# Antibody substitutions against a thiamine-binding protein domain

The target is a thiamine-binding protein domain-containing protein from Thermoprotei.

Target sequence: MALLVQLRVIPIGVGTSLSGYVARVVDVLRRRGVKYVLGPMSTSLEVRDFGELAELLREVVDVLKGKGVQRIAIDVSIDTRFDKESTLERKVASVKEKLKQGGKS

Starting antibody Fv, with its heavy chain (HC) and light chain (LC) each numbered sequentially: VH: QVQLVQSGAEVKKPGASVKVSCKASGYTFTDLQIHWVRQAPGQGLEWVGWISGKYDKLFYAQKFRGRVTMTRDTSISTAYMELSRLRSDDTAVYYCARRYFDDDLATSYLDPWGRGTLVTVSS VL: QAVLTQPPSVSGAPGQRVTISCTGSSSNIGAGEGVHWYQQLPGTAPKLLIYENDERPSGVPDRFSGSKSGTSASLAITGLQAEDEADYYCQSDGLFGHELVFGGGTQLTVL

Computed backbone of the complex, before any changes:
């Protein structure tokens, strides 16, 4: 079963210029071929299982450490369901349908 | 100097399969993805899919799912694309290209490209 | 398969300025994905021309420039030369970051 993950990676002690570090995390997702949607506060992604998630997080940490980051906080929210397959496409489609029903942005 | 060297032209009959190779040199093959892009005569570029150099990960464009298989042999820095059940409209030049990850801009693009492999499917 | 929209052809006289448009959607260019341009000279493989909207690789003259706004991108060529006669393709990532989306290509003719 795929895992849907909300990921927020917070480098600590790097000042106010965070966009470069967010771009490094996205680069890890691209290199690994992870499906993702970049949001203003966090990144939504789809991984195969907890093993892939663990490897992804390790690489994210290694890349940021290699860029001189000395402390990192990571927030992870995981949504998994056992009655049908979870996909990022299905999750995004459901939100768009609800937005149409609730009016317009 | 980064190079991608592709296998030679192929002539196939409808229903056959073709396997094109792409040998990389001048960079660490396992670091990056190899993308496959085809171009039918007189037509534009059509993305086929990609394979990771080291992760157990690949992706095929919807149009090719069920007919394309991408593999790699890291010991010889080589990626392969196999297309089965060939049709005349599969006649095209098949390019491999490296997805380069530009660390300074945190972006990626196809650079370099192989010279292409002409696959002709005819009766 | 999603396609970025380019004019099929453009033309210009030597020394003139031409532009090539690349129109996408909110699921690719409009999602903030970078736009890259490739030049394909007759009988050759594509070659990177512009990356990340407006960056030039080493060896690409500064008469080639790119821009992006909203769901569209543009390639501009000033001081047009005979050797610029080629096909030009834009490319971005698709939705979810794992697909590539190409433009249909633009044939540039130098008159």
């Amino acid at each position: 079963m795929a895992l849907l993950v909300q990921l927020r990676v917070i480098p600590i002690g790097v000042g106010t210029s965070l966009s470069g570090y967010v771009a490094r995390v996205v680069d890890v997702l691209r290199r690994r071929g992870v499906k993702y949607v970049l949001g203003p506060m966090s990144t939504s992604l789809e991984v195969r299982d907890f093993g892939e998630l663990a490897e992804l997080l390790r690489e994210v940490v290694d890349v940021l450490k290699g860029k001189g980051v000395q402390r990192i906080a990571i927030d992870v929210s995981i949504d998994t369901r056992f009655d049908k397959e979870s996909t990022l496409e299905r999750k995004v489609a459901s939100v768009k349908e609800k937005l149409k029903q609730g009016g317009k942005s | 100097q980064v190079q991608l060297v592709q296998s030679g032209a192929e002539v196939k009959k409808p229903g056959a399969s073709v396997k094109v190779s792409c040998k990389a040199s001048g960079y660490t093959f396992t670091d990056l993805q190899i993308h496959w892009v085809r171009q039918a005569p007189g037509q534009g570029l059509e993305w086929v899919g990609w394979i990771s150099g080291k992760y157990d990960k690949l992706f095929y464009a919807q149009k090719f799912r069920g007919r394309v298989t991408m593999t790699r042999d890291t010991s010889i820095s080589t990626a392969y694309m196999e297309l089965s059940r060939l049709r005349s409209d599969d006649t095209a030049v098949y390019y491999c290209a490296r997805r380069y990850f530009d660390d300074d801009l945190a972006t990626s693009y196809l650079d370099p490209w192989g010279r292409g492999t002409l696959v002709t499917v005819s009766s | 398969q999603a396609v970025l929209t380019q004019p099929p052809s453009v033309s210009g006289a030597p020394g003139q300025r031409v532009t090539i448009s690349c129109t996408g959607s909110s699921s690719n260019i409009g999602a903030g994905e970078g736009v890259h341009w490739y030049q394909q000279l007759p009988g050759t493989a594509p070659k990177l021309l512009i990356y990340e909207n407006d960056e030039r690789p080493s060896g690409v003259p500064d008469r080639f420039s790119g821009s992006k706004s909203g769901t569209s991108a543009s390639l501009a060529i000033t001081g047009l030369q005979a050797e610029d006669e080629a096909d030009y393709y834009c490319q971005s990532d698709g939705l979810f970051g794992h697909e590539l989306v190409f433009g249909g290509g633009t044939q540039l003719t130098v008159l």

Structures and binding changes alike come from a model's assessment of each variant's interface, not from measurement.

## HC lysine 57 to serine, LC phenylalanine 96 to tryptophan

Changing HC lysine 57 to serine and LC phenylalanine 96 to tryptophan weakens predicted binding, so the starting design remains the reference. There, Lys57 in CDR-H2 forms a salt bridge with target Glu52, while Phe96 in CDR-L3 rests against target Lys35, Val37, Leu88, Glu89 and Val92. The mutant cannot be placed reliably on the target, so the lost charge and the bulkier ring are only possible causes.

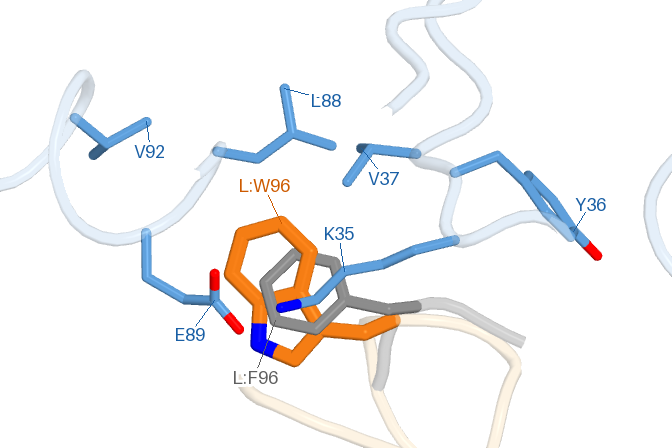
LC phenylalanine 96 to tryptophan, with the old side chain in gray, the new one in orange, and target residues including Lys35, Val37 and Leu88 in blue. Throughout, dashed lines are the polar contacts of just the one model drawn; the text goes by what most predictions agree on, which may be fewer bonds.

## LC glutamate 33 to asparagine, LC histidine 98 to valine

The mutant with LC glutamate 33 to asparagine and LC histidine 98 to valine ranks far higher and becomes the reference. In CDR-L1, Glu33 gives up its salt bridge to target Arg30, which Asn33 only grazes. In CDR-L3, Val98 lies against target Lys35, as the histidine does. A few HC contacts also disappear, so the contacts do not explain the gain, and neither substitution can take the credit alone.

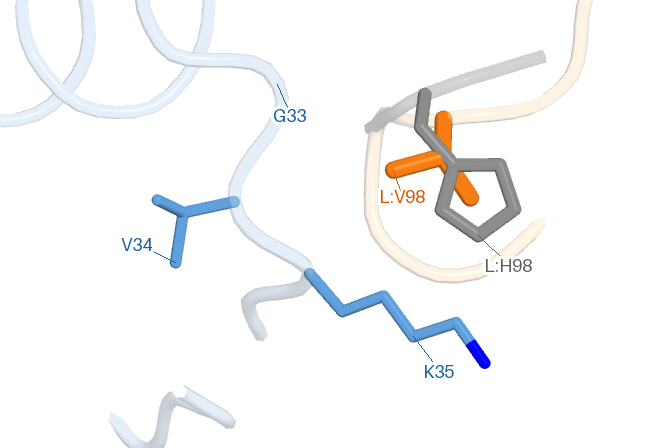
LC histidine 98 to valine, beside target Gly33, Val34 and Lys35.

## HC alanine 106 to aspartate

Predicted binding is essentially unchanged by HC alanine 106 to aspartate, and the reference keeps alanine. This CDR-H3 position retains its backbone hydrogen bond to target Arg30 and trades contact with target Ala23 for a salt bridge to Arg24. However, the new acid sits near target Asp27, and HC Asp103 loses its own bridge to Arg24. The gains and losses plausibly cancel.

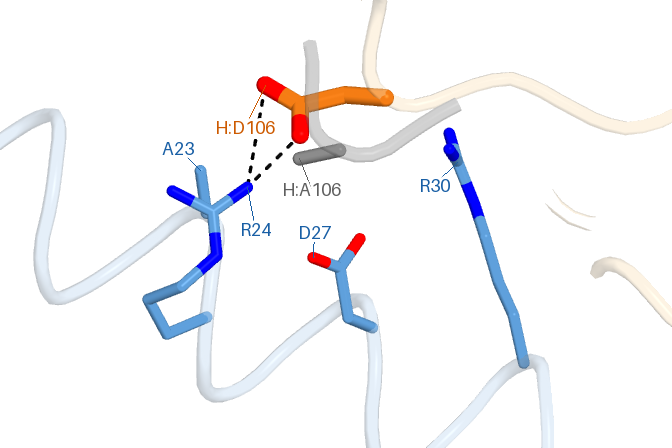
HC alanine 106 to aspartate, with target Ala23, Arg24, Asp27 and Arg30.

## HC lysine 57 to histidine

The calculation disfavors HC lysine 57 to histidine. Histidine still reaches target Glu52, touching it and forming a hydrogen bond, but the salt bridge is gone. Because histidine is mostly uncharged at neutral pH, this suggests that Glu52 is better served by a positive partner.

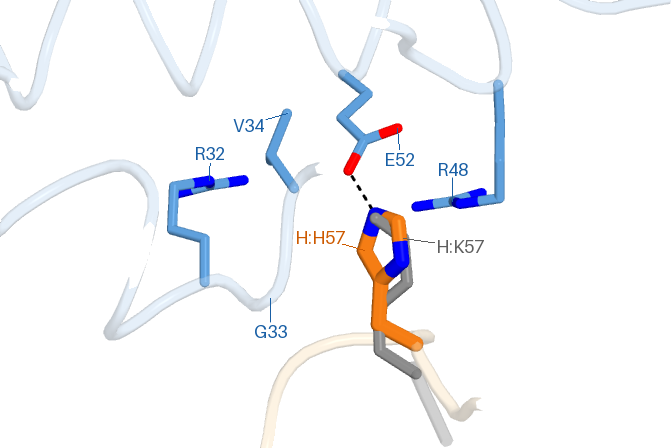
HC lysine 57 to histidine, near target Gly33, Arg48 and Glu52.

## LC phenylalanine 96 to tyrosine

With LC phenylalanine 96 to tyrosine, the mutant ranks about level with the reference and is not carried forward. Both rings contact target Lys35, Val37, Leu88 and Glu89, and the backbone hydrogen bond to target Tyr36 persists. The site appears to tolerate the extra hydroxyl, although elsewhere HC Asp103 loses its salt bridge to target Arg24.

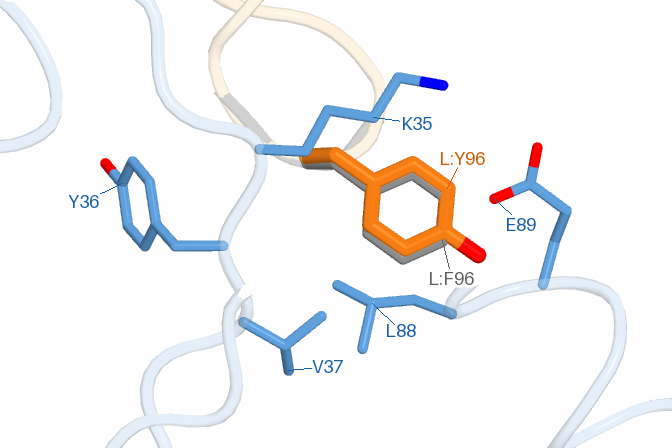
LC phenylalanine 96 to tyrosine, among target Lys35, Tyr36, Val37, Leu88 and Glu89.

## HC phenylalanine 101 to aspartate

Predicted binding is weaker after changing HC phenylalanine 101 to aspartate. In the reference, this CDR-H3 ring lies against target Arg30 and Arg31. Aspartate instead forms a salt bridge with Arg30, while HC Asp103 loses its bridge to target Arg24 and HC Ala106 loses contact with target Ala23. Arginine offers a long, partly flat surface as well as a charge, and covering that surface seems to be worth more here than another ion pair.

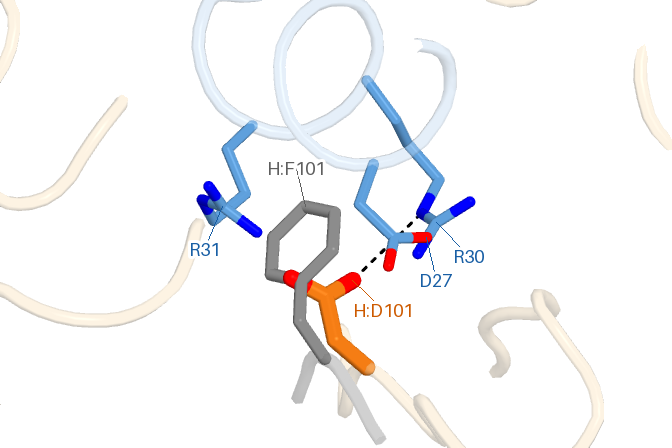
HC phenylalanine 101 to aspartate, alongside target Asp27, Arg30 and Arg31.

## LC leucine 95 to isoleucine, LC valine 98 to proline

Together, LC leucine 95 to isoleucine and LC valine 98 to proline rank lower. Leu95 has no consistent target contact, and Ile95 only brushes target Tyr36. Pro98 keeps valine's contact with target Lys35. These small differences leave the drop unexplained, though a beta-branched residue and a proline could restrict the shape of CDR-L3.

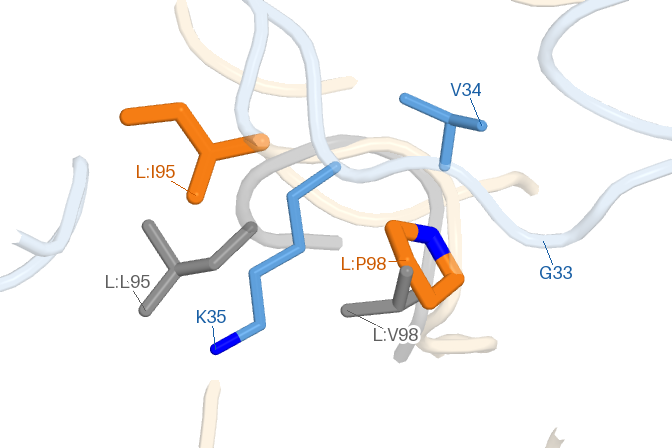
LC valine 98 to proline and LC leucine 95 to isoleucine, with target Gly33, Val34 and Lys35.

## HC phenylalanine 101 to aspartate, LC phenylalanine 96 to glycine

Combining HC phenylalanine 101 to aspartate with LC phenylalanine 96 to glycine makes predicted binding far weaker. Asp101 hardly reaches target Arg30 and Arg31. Gly96 preserves the backbone hydrogen bond to target Tyr36 but loses all of the ring's packing. The drop exceeds that from Asp101 alone, which suggests that the side chain at LC position 96 contributes in its own right.

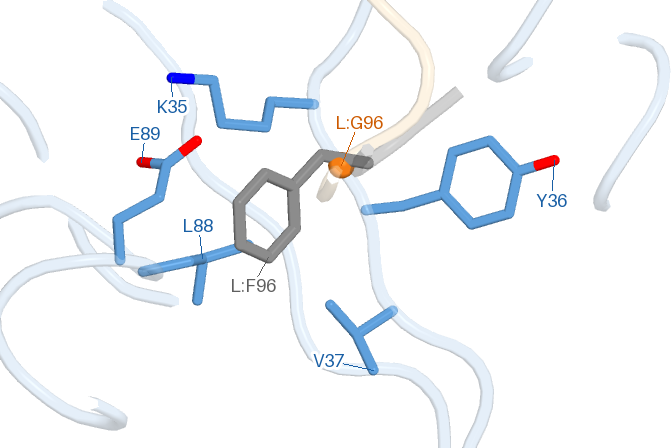
LC phenylalanine 96 to glycine, facing target Lys35, Tyr36, Val37, Leu88 and Glu89.

## HC glutamine 33 to histidine, HC aspartate 103 to arginine

The pairing of HC glutamine 33 to histidine and HC aspartate 103 to arginine is favored by the calculation and becomes the reference. In CDR-H1, the hydrogen bond from position 33 shifts from the backbone of target Arg30 to that of Arg31. In CDR-H3, Arg103 keeps the backbone hydrogen bond to target Arg24, gives up the salt bridge, and settles against target Arg31 despite their like charges.

That new packing, and the removal of an acid near target Asp27, may outweigh the costs. The effects of the two substitutions cannot be separated, however.

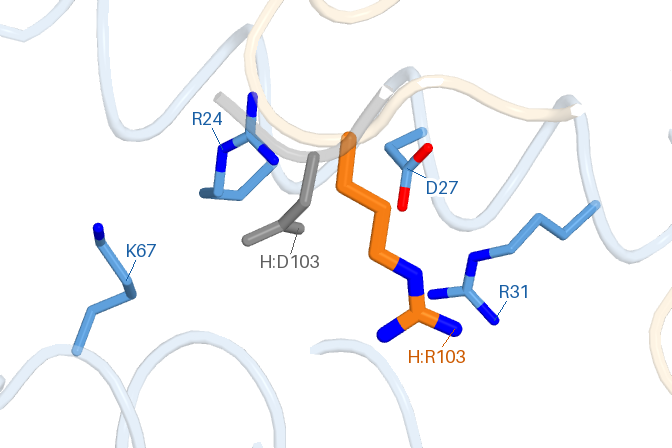
HC aspartate 103 to arginine, with target Arg24, Asp27, Arg31 and Lys67.

## HC phenylalanine 59 to arginine, HC alanine 106 to serine

A mutant carrying HC phenylalanine 59 to arginine and HC alanine 106 to serine ranks below the new reference. Phe59 in CDR-H2 leans on target Lys35, whereas arginine puts a positive charge beside that lysine. Ser106 adds hydrogen bonds to target Asp27 and the backbone of Ala23. Repulsion at position 59 is a plausible cause, though serine's new bonds may also fail to repay the cost of shedding water.

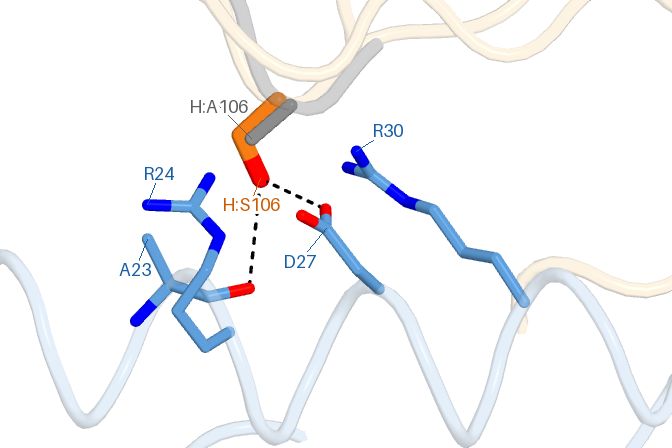
HC alanine 106 to serine, next to target Ala23, Arg24, Asp27 and Arg30.

## HC leucine 32 to serine

Predicted binding is stronger with HC leucine 32 to serine, and this mutant takes over as the reference. Neither side chain at this CDR-H1 position makes lasting contact with the target. The differences appear in CDR-H3, where HC Asp104 gains a backbone hydrogen bond to target Arg24 and HC Ala106 comes to rest on target Ala23 and Asp27. The smaller residue may act indirectly, letting the neighboring loop fit more closely.

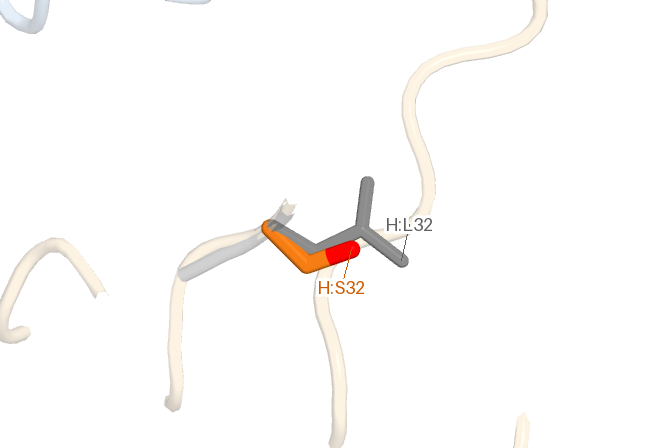
HC leucine 32 to serine, with no target residue near enough to be drawn.

## HC arginine 103 to proline, LC aspartate 93 to glutamate

Introducing HC arginine 103 to proline with LC aspartate 93 to glutamate lowers the ranking. Pro103 only skims target Arg24, Asp27 and Arg31, and HC positions 103 and 104 both lose their backbone hydrogen bonds to Arg24. Glu93 in CDR-L3 keeps aspartate's salt bridge to target Arg30, but LC Asn33 loses the hydrogen bond it makes to that arginine in the reference. Proline may distort its loop, or the longer acid may disturb the arrangement around Arg30.

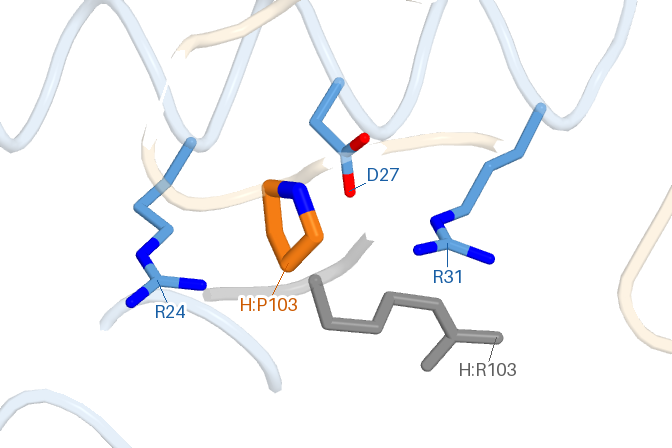
HC arginine 103 to proline, near target Arg24, Asp27 and Arg31.

## HC tyrosine 55 to asparagine, HC arginine 103 to leucine

The combination of HC tyrosine 55 to asparagine and HC arginine 103 to leucine is disfavored by the calculation. Tyr55 in CDR-H2 lies across target Arg31 and Arg32, while asparagine offers just a hydrogen bond to the Arg32 backbone. Leu103 preserves both the backbone bond to target Arg24 and the contact with Arg31. The missing ring is therefore the likelier cause, although it is not tested alone.

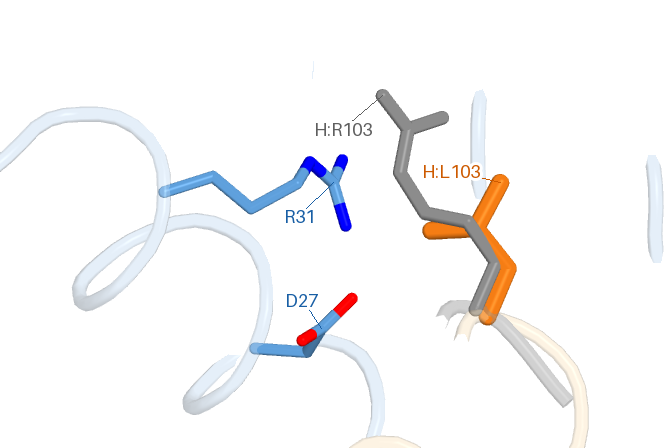
HC arginine 103 to leucine, beside target Asp27 and Arg31.

## HC tryptophan 50 to aspartate

Changing HC tryptophan 50 to aspartate gives weaker predicted binding. The large CDR-H2 ring covers target Gly33, whereas aspartate finds no stable partner on the target. HC Lys57 and Phe59 pick up contacts with Gly33, and LC Asn33 loses its hydrogen bond to target Arg30. Glycine leaves the backbone exposed, and a broad ring probably covers it better than these neighbors can.

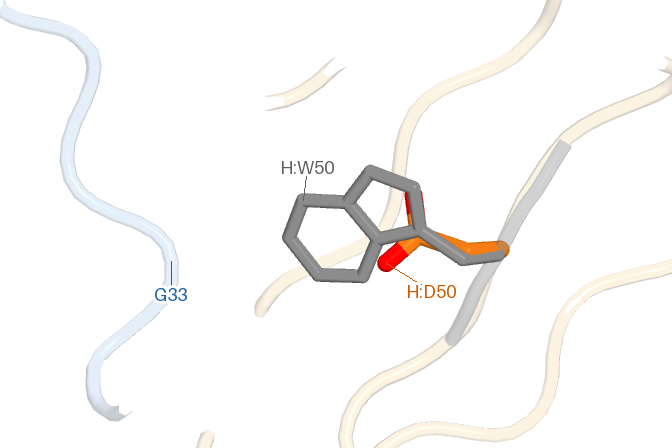
HC tryptophan 50 to aspartate, opposite target Gly33.

## HC lysine 57 to tyrosine, LC asparagine 33 to isoleucine

With HC lysine 57 to tyrosine and LC asparagine 33 to isoleucine, the mutant ranks lower. Tyr57 touches target Gly33, Val34, Arg48 and Glu52, but replaces the Glu52 salt bridge with a hydrogen bond, much as histidine does. Ile33 cannot reproduce asparagine's hydrogen bond to target Arg30. Either loss could outweigh the added packing.

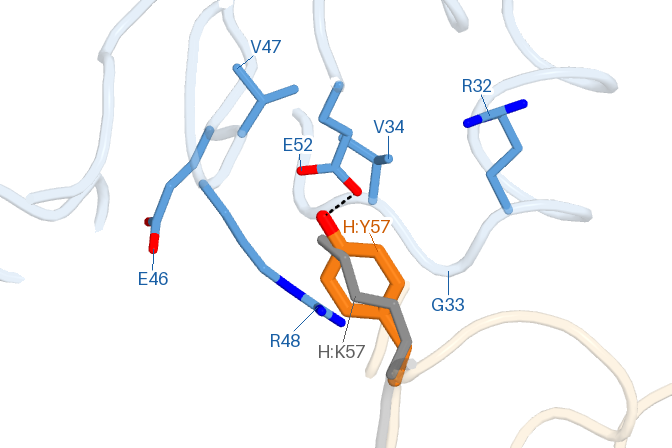
HC lysine 57 to tyrosine, with target residues including Gly33, Val34, Arg48 and Glu52.

## The resulting design

The best design overall is the reference established by HC leucine 32 to serine. It also carries HC glutamine 33 to histidine, HC aspartate 103 to arginine, LC glutamate 33 to asparagine and LC histidine 98 to valine. It ranks far higher than the start, and its interface is predicted with confidence.

Final sequence: VH: QVQLVQSGAEVKKPGASVKVSCKASGYTFTDSHIHWVRQAPGQGLEWVGWISGKYDKLFYAQKFRGRVTMTRDTSISTAYMELSRLRSDDTAVYYCARRYFDRDLATSYLDPWGRGTLVTVSS VL: QAVLTQPPSVSGAPGQRVTISCTGSSSNIGAGNGVHWYQQLPGTAPKLLIYENDERPSGVPDRFSGSKSGTSASLAITGLQAEDEADYYCQSDGLFGVELVFGGGTQLTVL

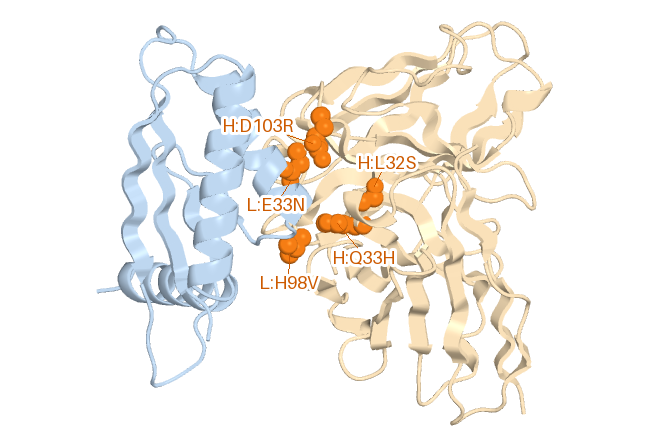
The whole final complex, with the target in pale blue, the binder in pale orange, and side chains that differ from the start as orange spheres.

## What this target wants from a binder

The predictions favor aromatic rings across this largely basic surface: HC Phe101 and Tyr55 over target Arg30 to Arg32, HC Trp50 over target Gly33, and HC Phe59 on target Lys35. Single substitutions support Phe101 and Trp50, while the evidence for Tyr55 and Phe59 comes from pairs. At LC position 96, either phenylalanine or tyrosine suits the patch around target Val37 and Leu88.

Among polar contacts, the favored design pairs a positive HC Lys57 with target Glu52, and meets target Arg30 with an acidic LC Asp93 and a neutral LC Asn33. Its CDR-H3 backbone bonds to target Arg24, apparently helped by a small serine at HC position 32.

The predictions argue against trading the rings for small or charged residues, or removing the charge at HC position 57. Mutants with proline in either CDR3 also rank lower, though each carries a second substitution. Adding acids simply because the target is rich in arginine brings no predicted gain: aspartate makes little difference at HC position 106 and is disfavored at HC positions 50 and 101.